# Fitting a minibinder to the loops of an intradiol dioxygenase

The target is an intradiol ring-cleavage dioxygenase domain-containing protein from the Bacteroidota/Chlorobiota group: MSITESQDLPPSGKPPAAISWMTKLVSDDEAGEPLIVTGTVYAPDGKKPLEGVVMYVYQTDASGVYNRTDRSWQRPRLRGWVKTDAGGRYEIHTIKPGSYPGSKNPAHIHATVTLPGGVERWIDEFLFDGDPFLSEMDRAQANEGDFSNVMRIHRGVDGILRCVRNIKLNAK

The starting design is a 63-residue minibinder: MKLIPAILDYEGGKLPADPYLWKDDDGKLHARDTYTGKTYELTEEQINYLKKEYPELYEEVVK

Co-folded model of the target and the binder:
């Protein structure tokens, strides 16, 4: 029996040929609270922004469901890719995901990163500060400076939720 | 042995939402929960749930 590193990859499929620094995971008709997630991806030193990093993200809908309508299992319905710009920035327009129904798992957005010429790798999920299902460890990480995966939520005057996550590669 | 990644709608007491699934050399089915990292053999109830709710995935796993 042999297990390879490819078994750790998310079921993402082939990325689009053209990937922008900004993506929208949902149509305007998607139920839920509009959410914009922004941030900058940094080298391991936490200082140098990295251009050209491809990030794949996916999430449940507002009800905590990936694919309810057709019982698909191959790919999540709400997914997309961004590629960081010259300043290392990315921006994701979506809705706040729901927790899995009947679970105690916090609401989350899954993500991988791929450096130019590199291999796709998981990063910690995007998590939301104040979520009642955060573990004790996750709550502690909300206070650990600039690179926490537990994001504070700010509702703008336009009613849109905004979160920031700066990412330091090789953190964790 | 071939590990099949899947995205499932979570239902408590069934399968994880983001499992890897496979059949071992003895024909037994297993899951790895990508959130916890834990690997376990599927129960009869879990196998029946997979057959009923995700039949094409089941066929891919047992292939």
């Amino acid at each position: 029996m042999s297990i390879t590193e490819s078994q750790d990859l998310p079921p993402s499929g082939k990325p689009p040929a053209a990937i922008s620094w900004m993506t929208k995971l949902v149509s305007d008709d998607e139920a839920g609270e509009p959410l914009i997630v922004t941030g900058t991806v940094y080298a391991p030193d936490g200082k140098k922004p990295l251009e050209g990093v491809v990030m794949y993200v996916y999430q449940t809908d507002a009800s905590g469901v990936y694919n309810r309508t057709d019982r698909s299992w191959q790919r999540p319905r709400l997914r997309g890719w961004v590629k960081t710009d010259a300043g290392g920035r990315y921006e994701i327009h979506t809705i706040k995901p729901g927790s899995y129904p009947g679970s105690k798992n916090p609401a989350h957005i899954h993500a991988t990163v791929t450096l130019p010429g590199g291999v796709e790798r998981w990063i910690d999920e995007f998590l939301f500060d104040g979520d009642p299902f955060l573990s004790e460890m996750d709550r502690a990480q909300a206070n650990e400076g600039d690179f926490s995966n537990v994001m504070r939520i700010h509702r703008g005057v336009d009613g849109i939720l905004r979160c920031v996550r700066n990412i330091k590669l090789n953190a964790k | 042995m071939k590990l099949i990644p899947a995205i499932l709608d979570y239902e408590g007491g069934k399968l994880p939402a983001d499992p890897y699934l496979w059949k071992d050399d003895d024909g037994k089915l297993h899951a790895r929960d990508t959130y916890t990292g834990k690997t376990y053999e599927l129960t009869e109830e879990q196998i029946n749930y997979l057959k009923k709710e995700y039949p094409e995935l089941y066929e891919e796993v047992v292939k």

The site is mostly loops. It includes the target's N-terminal stretch, the segment from Gly64 to Pro76, and residues around Tyr100 and His110. Every structure and binding outcome here is a computed prediction, with no assay behind it. Each variant is built on, and compared with, the best design so far, called the working design.

## The binder's long loop and the Trp73 patch

What happens with p.Ile7Thr, p.Arg32Ala and p.Glu56Gln?

Result: Predicted binding is much weaker, with no reliable bound structure. Binder Ile7 normally rests against target Pro11, Tyr58, Tyr66 and Pro76, while binder Arg32 pairs with target Asp8. Threonine offers less nonpolar surface and alanine cannot form a salt bridge, so either could be responsible. Binder Glu56 only grazes the target.

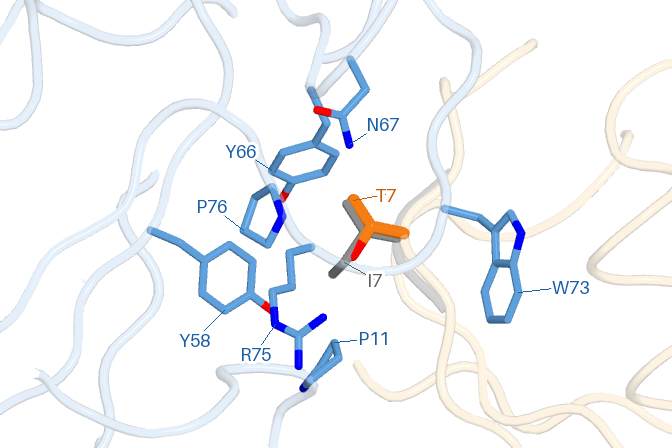
The p.Ile7Thr edit, overlaid on the earlier pose near target Tyr58, Tyr66 and Pro76, with the old side chain gray, the new one orange and target residues blue. Throughout, dashed lines are the polar contacts of just the one model drawn; a bond that most other predictions lack is treated as absent in the text.

How do p.Tyr10Asn and p.Ala17Leu fare?

Result: The complex becomes uncertain and predicted binding is far weaker. Both original residues touch target Tyr100, and binder Tyr10 also meets target Ser103. Losing a ring or crowding alanine's space could spoil that fit.

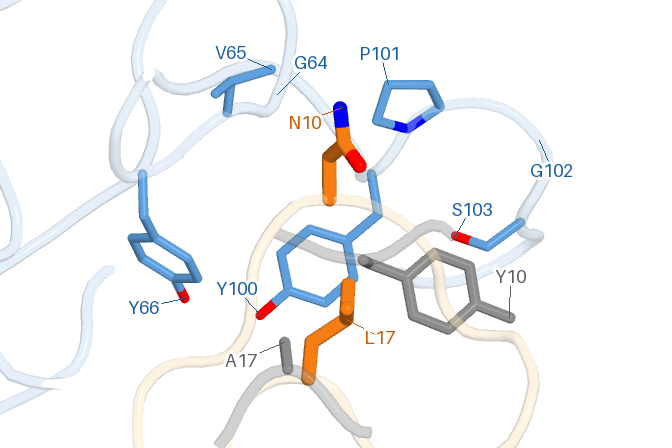
The p.Tyr10Asn and p.Ala17Leu edits near target Tyr100 and Ser103.

What about p.Tyr10Ile, p.Tyr20Thr and p.Glu53Tyr?

Result: Predicted binding is much weaker, with no trustworthy pose. Besides removing the ring at binder position 10, this variant replaces Tyr20, which hydrogen-bonds to the target backbone from Gln7 to Leu9, and Glu53, which pairs with target Arg71. The effects cannot be separated.

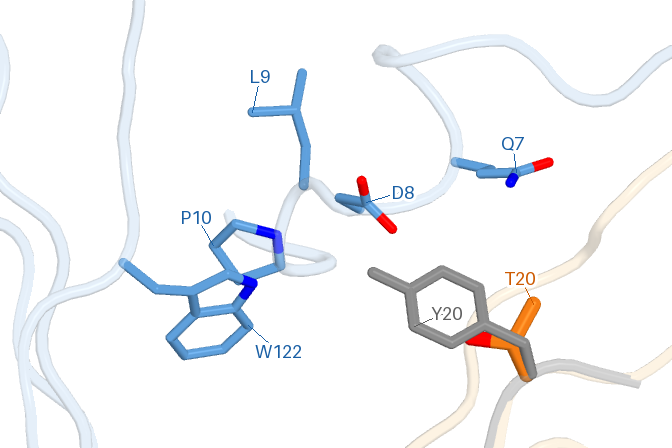
The p.Tyr20Thr edit, overlaid on the earlier pose near target Gln7, Asp8 and Leu9.

What does p.Leu57Ile do alone?

Result: It makes predicted binding far weaker and leaves the pose uncertain. Leu57, on the binder's second helix, lies against target Trp73. Isoleucine branches closer to the backbone, which may suit neither the helix nor the ring.

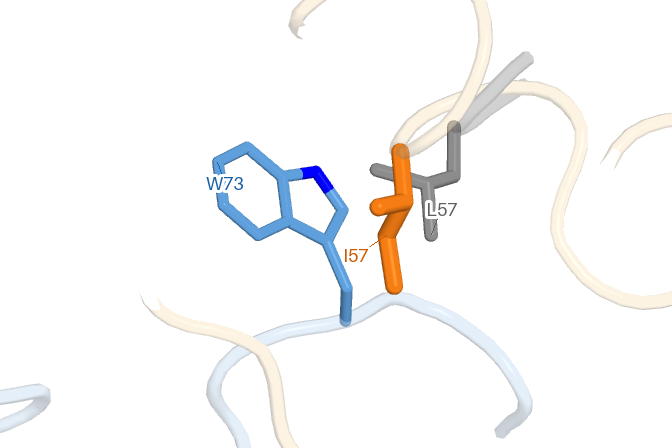
The p.Leu57Ile edit beside target Trp73.

## The rim and the central aromatics

What follows from p.Gly12Pro and p.Tyr35Arg?

Result: Predicted binding is stronger, and both edits enter the working design. Binder Pro12 touches target Gly102, where glycine had no steady contact. Binder Tyr35 only brushed target Asn105 and Pro106, whereas arginine forms a salt bridge with target Glu125. Either new contact may help.

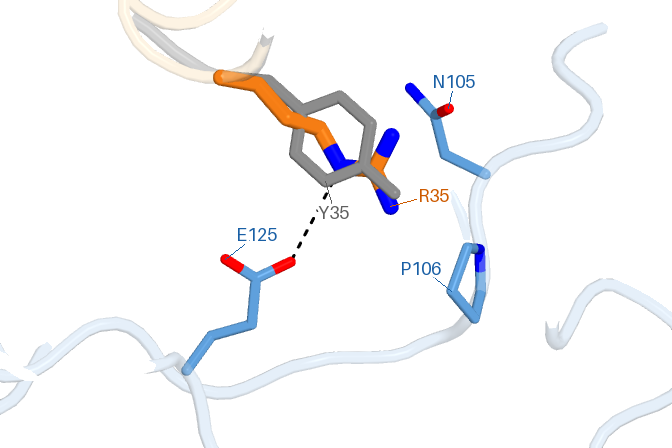
The p.Tyr35Arg edit near target Asn105, Pro106 and Glu125.

How does the design respond to p.Glu11Trp, p.Pro12His and p.Glu56Lys?

Result: Predicted binding is much weaker, without a dependable pose. Binder Glu11 had paired with target Arg71, Pro12 had met target Gly102, and Glu56 had skimmed target Trp73. Neighboring bulky rings might disturb the loop, though no edit is isolated.

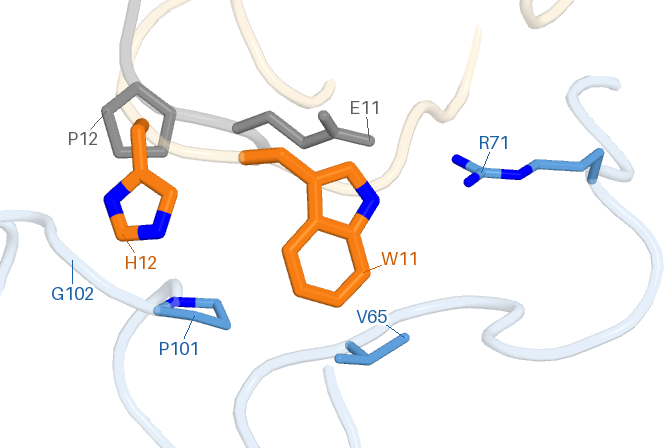
The p.Glu11Trp and p.Pro12His edits near target Arg71 and Gly102.

What comes of p.Ile7Leu with p.Tyr54Leu?

Result: Far weaker predicted binding. Binder Leu7 keeps the backbone hydrogen bond to target Trp73 but loses target Pro11 and Tyr58. Binder Tyr54 had hydrogen-bonded to target Arg71 and packed against both it and Trp73. Leucine, with no ring or hydroxyl, scarcely reaches Arg71. Binder Glu11 also loses its salt bridge.

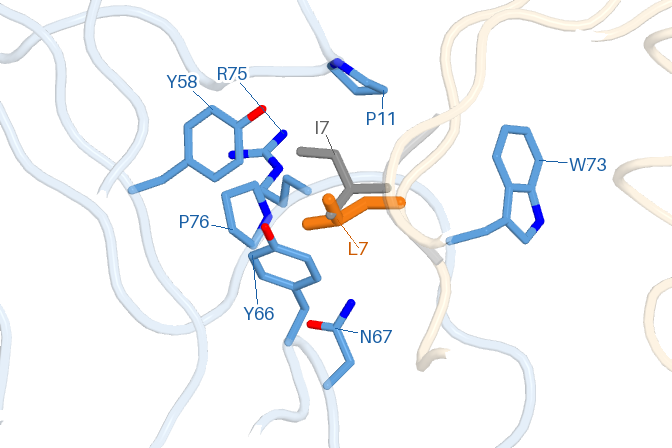
The p.Ile7Leu edit among target Tyr58, Tyr66, Trp73 and Pro76.

And p.Asp18Glu with p.Leu57Glu?

Result: Predicted binding is much weaker and no clear pose emerges. Binder Asp18 hydrogen-bonds to target Tyr58, Tyr100 and His110, and a longer acid may overshoot these partners. Meanwhile, position 57 puts a charge where leucine covered target Trp73.

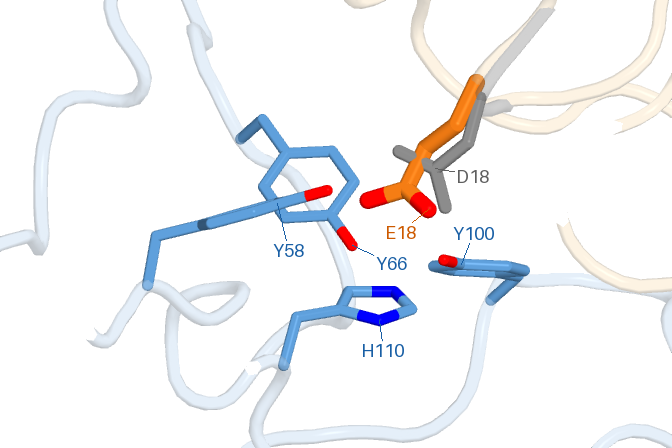
The p.Asp18Glu edit, overlaid on the earlier pose near target Tyr58, Tyr100 and His110.

What does p.Leu57Ile do now that Pro12 and Arg35 are present?

Result: Again, predicted binding is far weaker. Binder Ile57 makes no steady contact, and target Trp73 also loses its packing with binder Tyr54 and its backbone hydrogen bond with binder Ile7. The salt bridge from binder Arg32 to target Asp8 goes too. Leucine's shape apparently supports a wider patch.

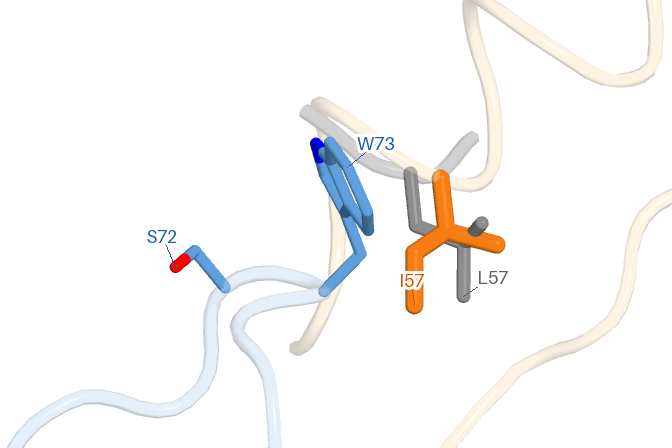
The p.Leu57Ile edit near target Ser72 and Trp73.

Does p.Leu3Asn make a difference?

Result: Predicted binding becomes much weaker, with an unreliable pose. Leu3, near the binder's N-terminus, touches target Thr4 in the working design. That modest contact does not explain so large an effect.

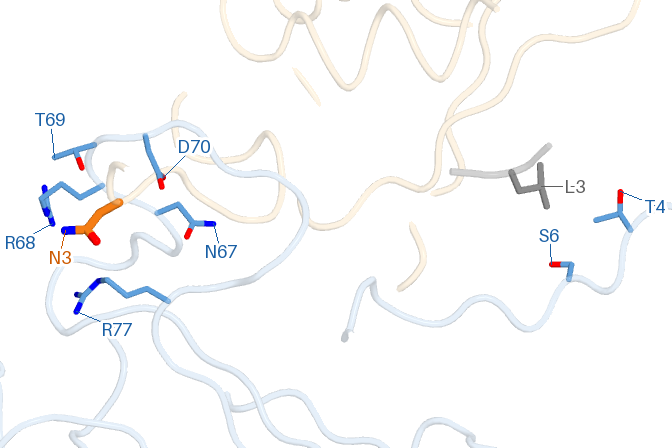
The p.Leu3Asn edit, overlaid on the earlier pose with target Thr4, Ser6 and Arg68.

## Around target Arg71 and Glu125

What is the effect of p.Glu11Val, p.Asp33Glu and p.Val62Thr?

Result: Predicted binding is stronger, so all three are carried forward. None of the new side chains steadily touches the target, and binder position 11 gives up its salt bridge with target Arg71, which is evidently dispensable. Elsewhere, binder Ile7 gains target Arg75, Tyr10 gains target Gly102, and Asp18 packs against target Tyr58, while other loop contacts fade. The benefit may be indirect.

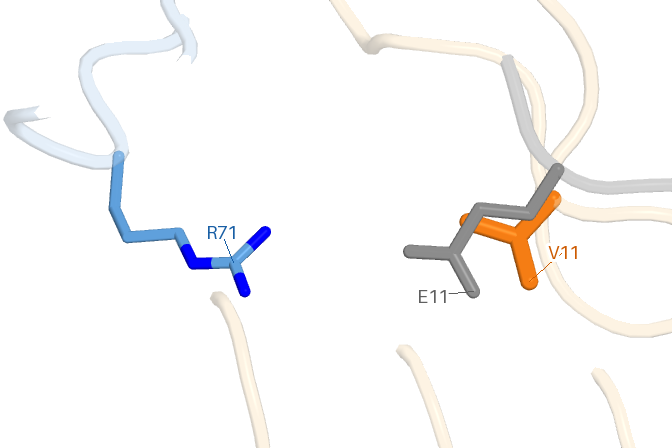
The p.Glu11Val edit near target Arg71.

How does p.Arg35Leu compare?

Result: Predicted binding is stronger, and Leu35 joins the working design. Binder Arg35 had a hydrogen bond to target Asn105, a salt bridge to Glu125, and packing that included His108 and His110. Leucine simply nestles against target Asn105, His108 and Glu125. A compact nonpolar group may fit here without the cost of stripping water from a charge.

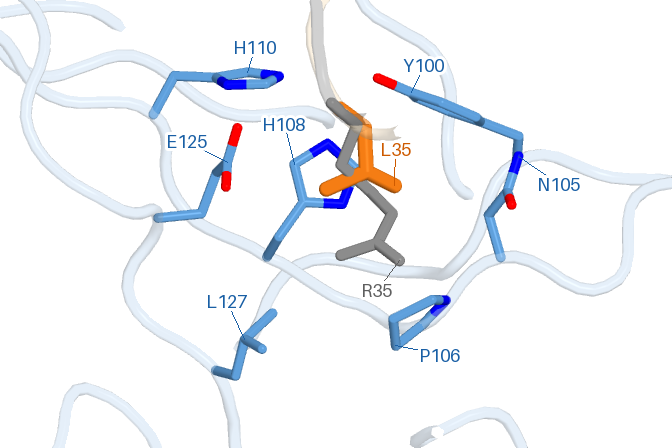
The p.Arg35Leu edit near target Asn105, His108 and Glu125.

## The binder's N-terminal stretch and its neighbors

Where do p.Met1Arg, p.Asp18Ser and p.Leu57Arg lead?

Result: To much weaker predicted binding and no credible pose. Binder Met1 hardly meets the target, but Asp18 now hydrogen-bonds to target Tyr58, Tyr66 and His110, a network that short, neutral serine probably cannot maintain. Binder Arg57 also replaces the leucine against target Trp73.

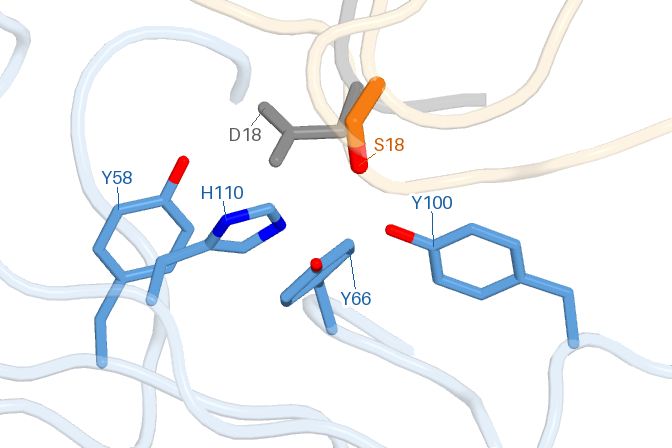
The p.Asp18Ser edit, overlaid on the earlier pose near target Tyr58, Tyr66 and His110.

What happens with p.Leu8Tyr?

Result: Predicted binding is far weaker. Binder Leu8 grazes target Tyr66 and Trp73, and tyrosine makes similarly faint contact with Tyr66 and Ser72. Next door, however, binder Ile7 loses its packing against target Trp73 and Arg75. The larger ring may shift the loop, and contacts gained elsewhere do not compensate.

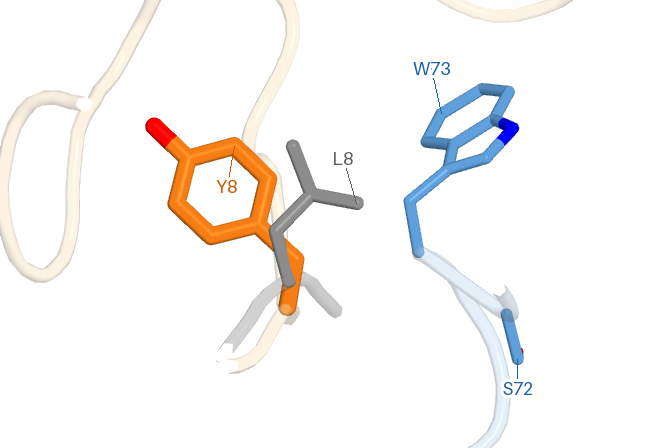
The p.Leu8Tyr edit near target Ser72 and Trp73.

How do p.Leu3Gly, p.Ile4Lys and p.Ala6Leu perform?

Result: Predicted binding is weaker. All three original residues touch the target lightly. Binder Gly3 gains a backbone hydrogen bond to target Leu9 and Lys4 packs against it, while Leu6 still only skims target Trp73. Binder Pro5 trades target Leu9 for Trp122, and Tyr20 loses its packing against Trp122. This rearrangement may cost more than it adds.

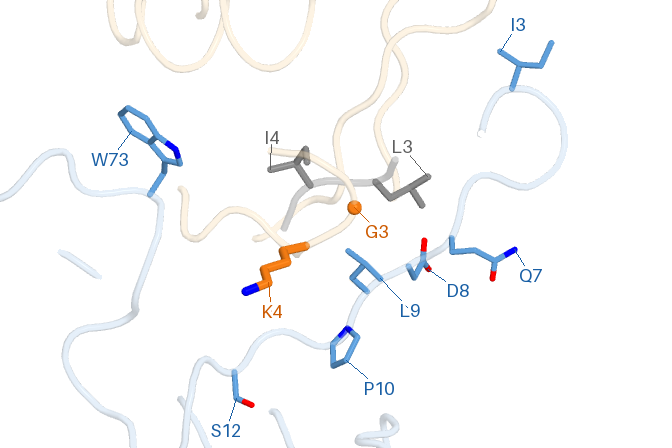
The p.Leu3Gly and p.Ile4Lys edits near target Gln7, Asp8 and Leu9.

What about p.Leu3Ile with p.Ile7Met?

Result: Predicted binding is about the same, and the working design stays. Binder position 3 remains marginal. Binder Met7 keeps isoleucine's packing partners and adds a backbone hydrogen bond involving target Asn67, while binder Asp18 loses its hydrogen bond to target Tyr66. The pocket seems to accept another sizable nonpolar residue.

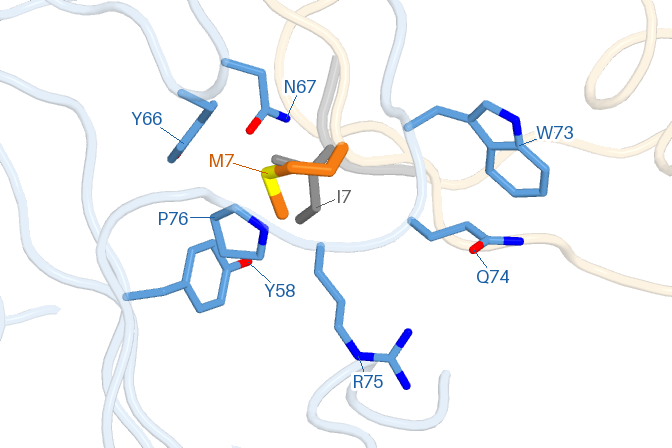
The p.Ile7Met edit among target Tyr58, Tyr66, Asn67 and Trp73.

What do p.Ile7Phe and p.Tyr10Phe bring?

Result: Predicted binding is essentially unchanged, and neither edit is kept. Binder Phe7 retains most of isoleucine's contacts, losing target Tyr66 but reaching Pro11, Asn67 and Gln74. Binder Phe10 meets target Gly102 and Ser103 just as tyrosine did, suggesting that the hydroxyl is optional.

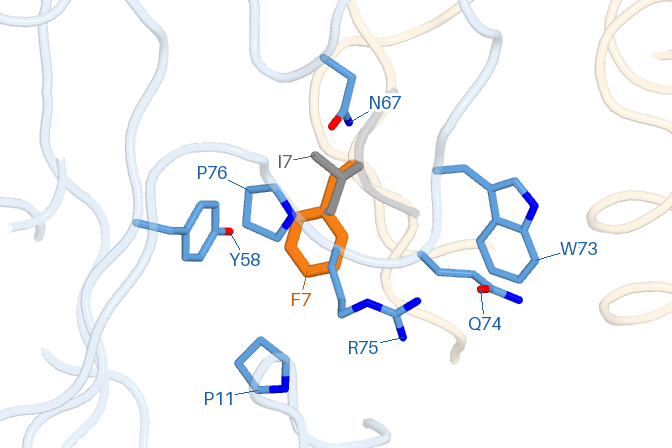
The p.Ile7Phe edit among target Pro11, Tyr58, Trp73 and Pro76.

## What this target wants from a binder

The best design carries p.Glu11Val, p.Gly12Pro, p.Asp33Glu, p.Tyr35Leu and p.Val62Thr. Its interface is modelled with confidence, and its predicted binding is much stronger than the starting design's.

Its sequence is: MKLIPAILDYVPGKLPADPYLWKDDDGKLHARETLTGKTYELTEEQINYLKKEYPELYEEVTK

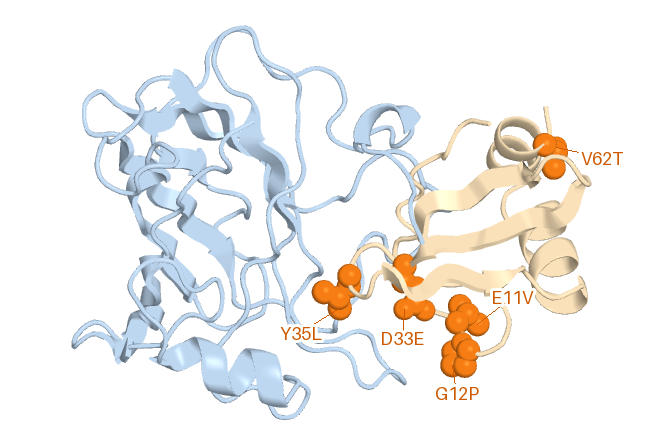
The whole final complex, with the target pale blue, the binder pale orange and side chains that differ from the start as orange spheres.

The predictions favor a sizable nonpolar residue at binder position 7, among target Tyr58, Tyr66, Trp73 and Pro76. Isoleucine, methionine and phenylalanine all appear to serve. Single edits give the clearest preferences: leucine over isoleucine at 57 against target Trp73, leucine over arginine at 35 beside target His108, leucine over tyrosine at 8, and leucine over asparagine at 3.

With less certainty, since these positions changed only alongside others, the predictions favor an aromatic ring at binder position 10, a small residue at 17, and Asp18 for hydrogen bonds to the target's tyrosines and His110. Likewise, they favor keeping binder Tyr20 and Arg32 against the target's N-terminal stretch, and Glu53 and Tyr54 against target Arg71.

Avoid charge or branching near the backbone at position 57, and extra bulk at 8. Finally, do not assume a salt bridge must be preserved: predicted binding becomes stronger in variants that give up those at binder positions 11 and 35.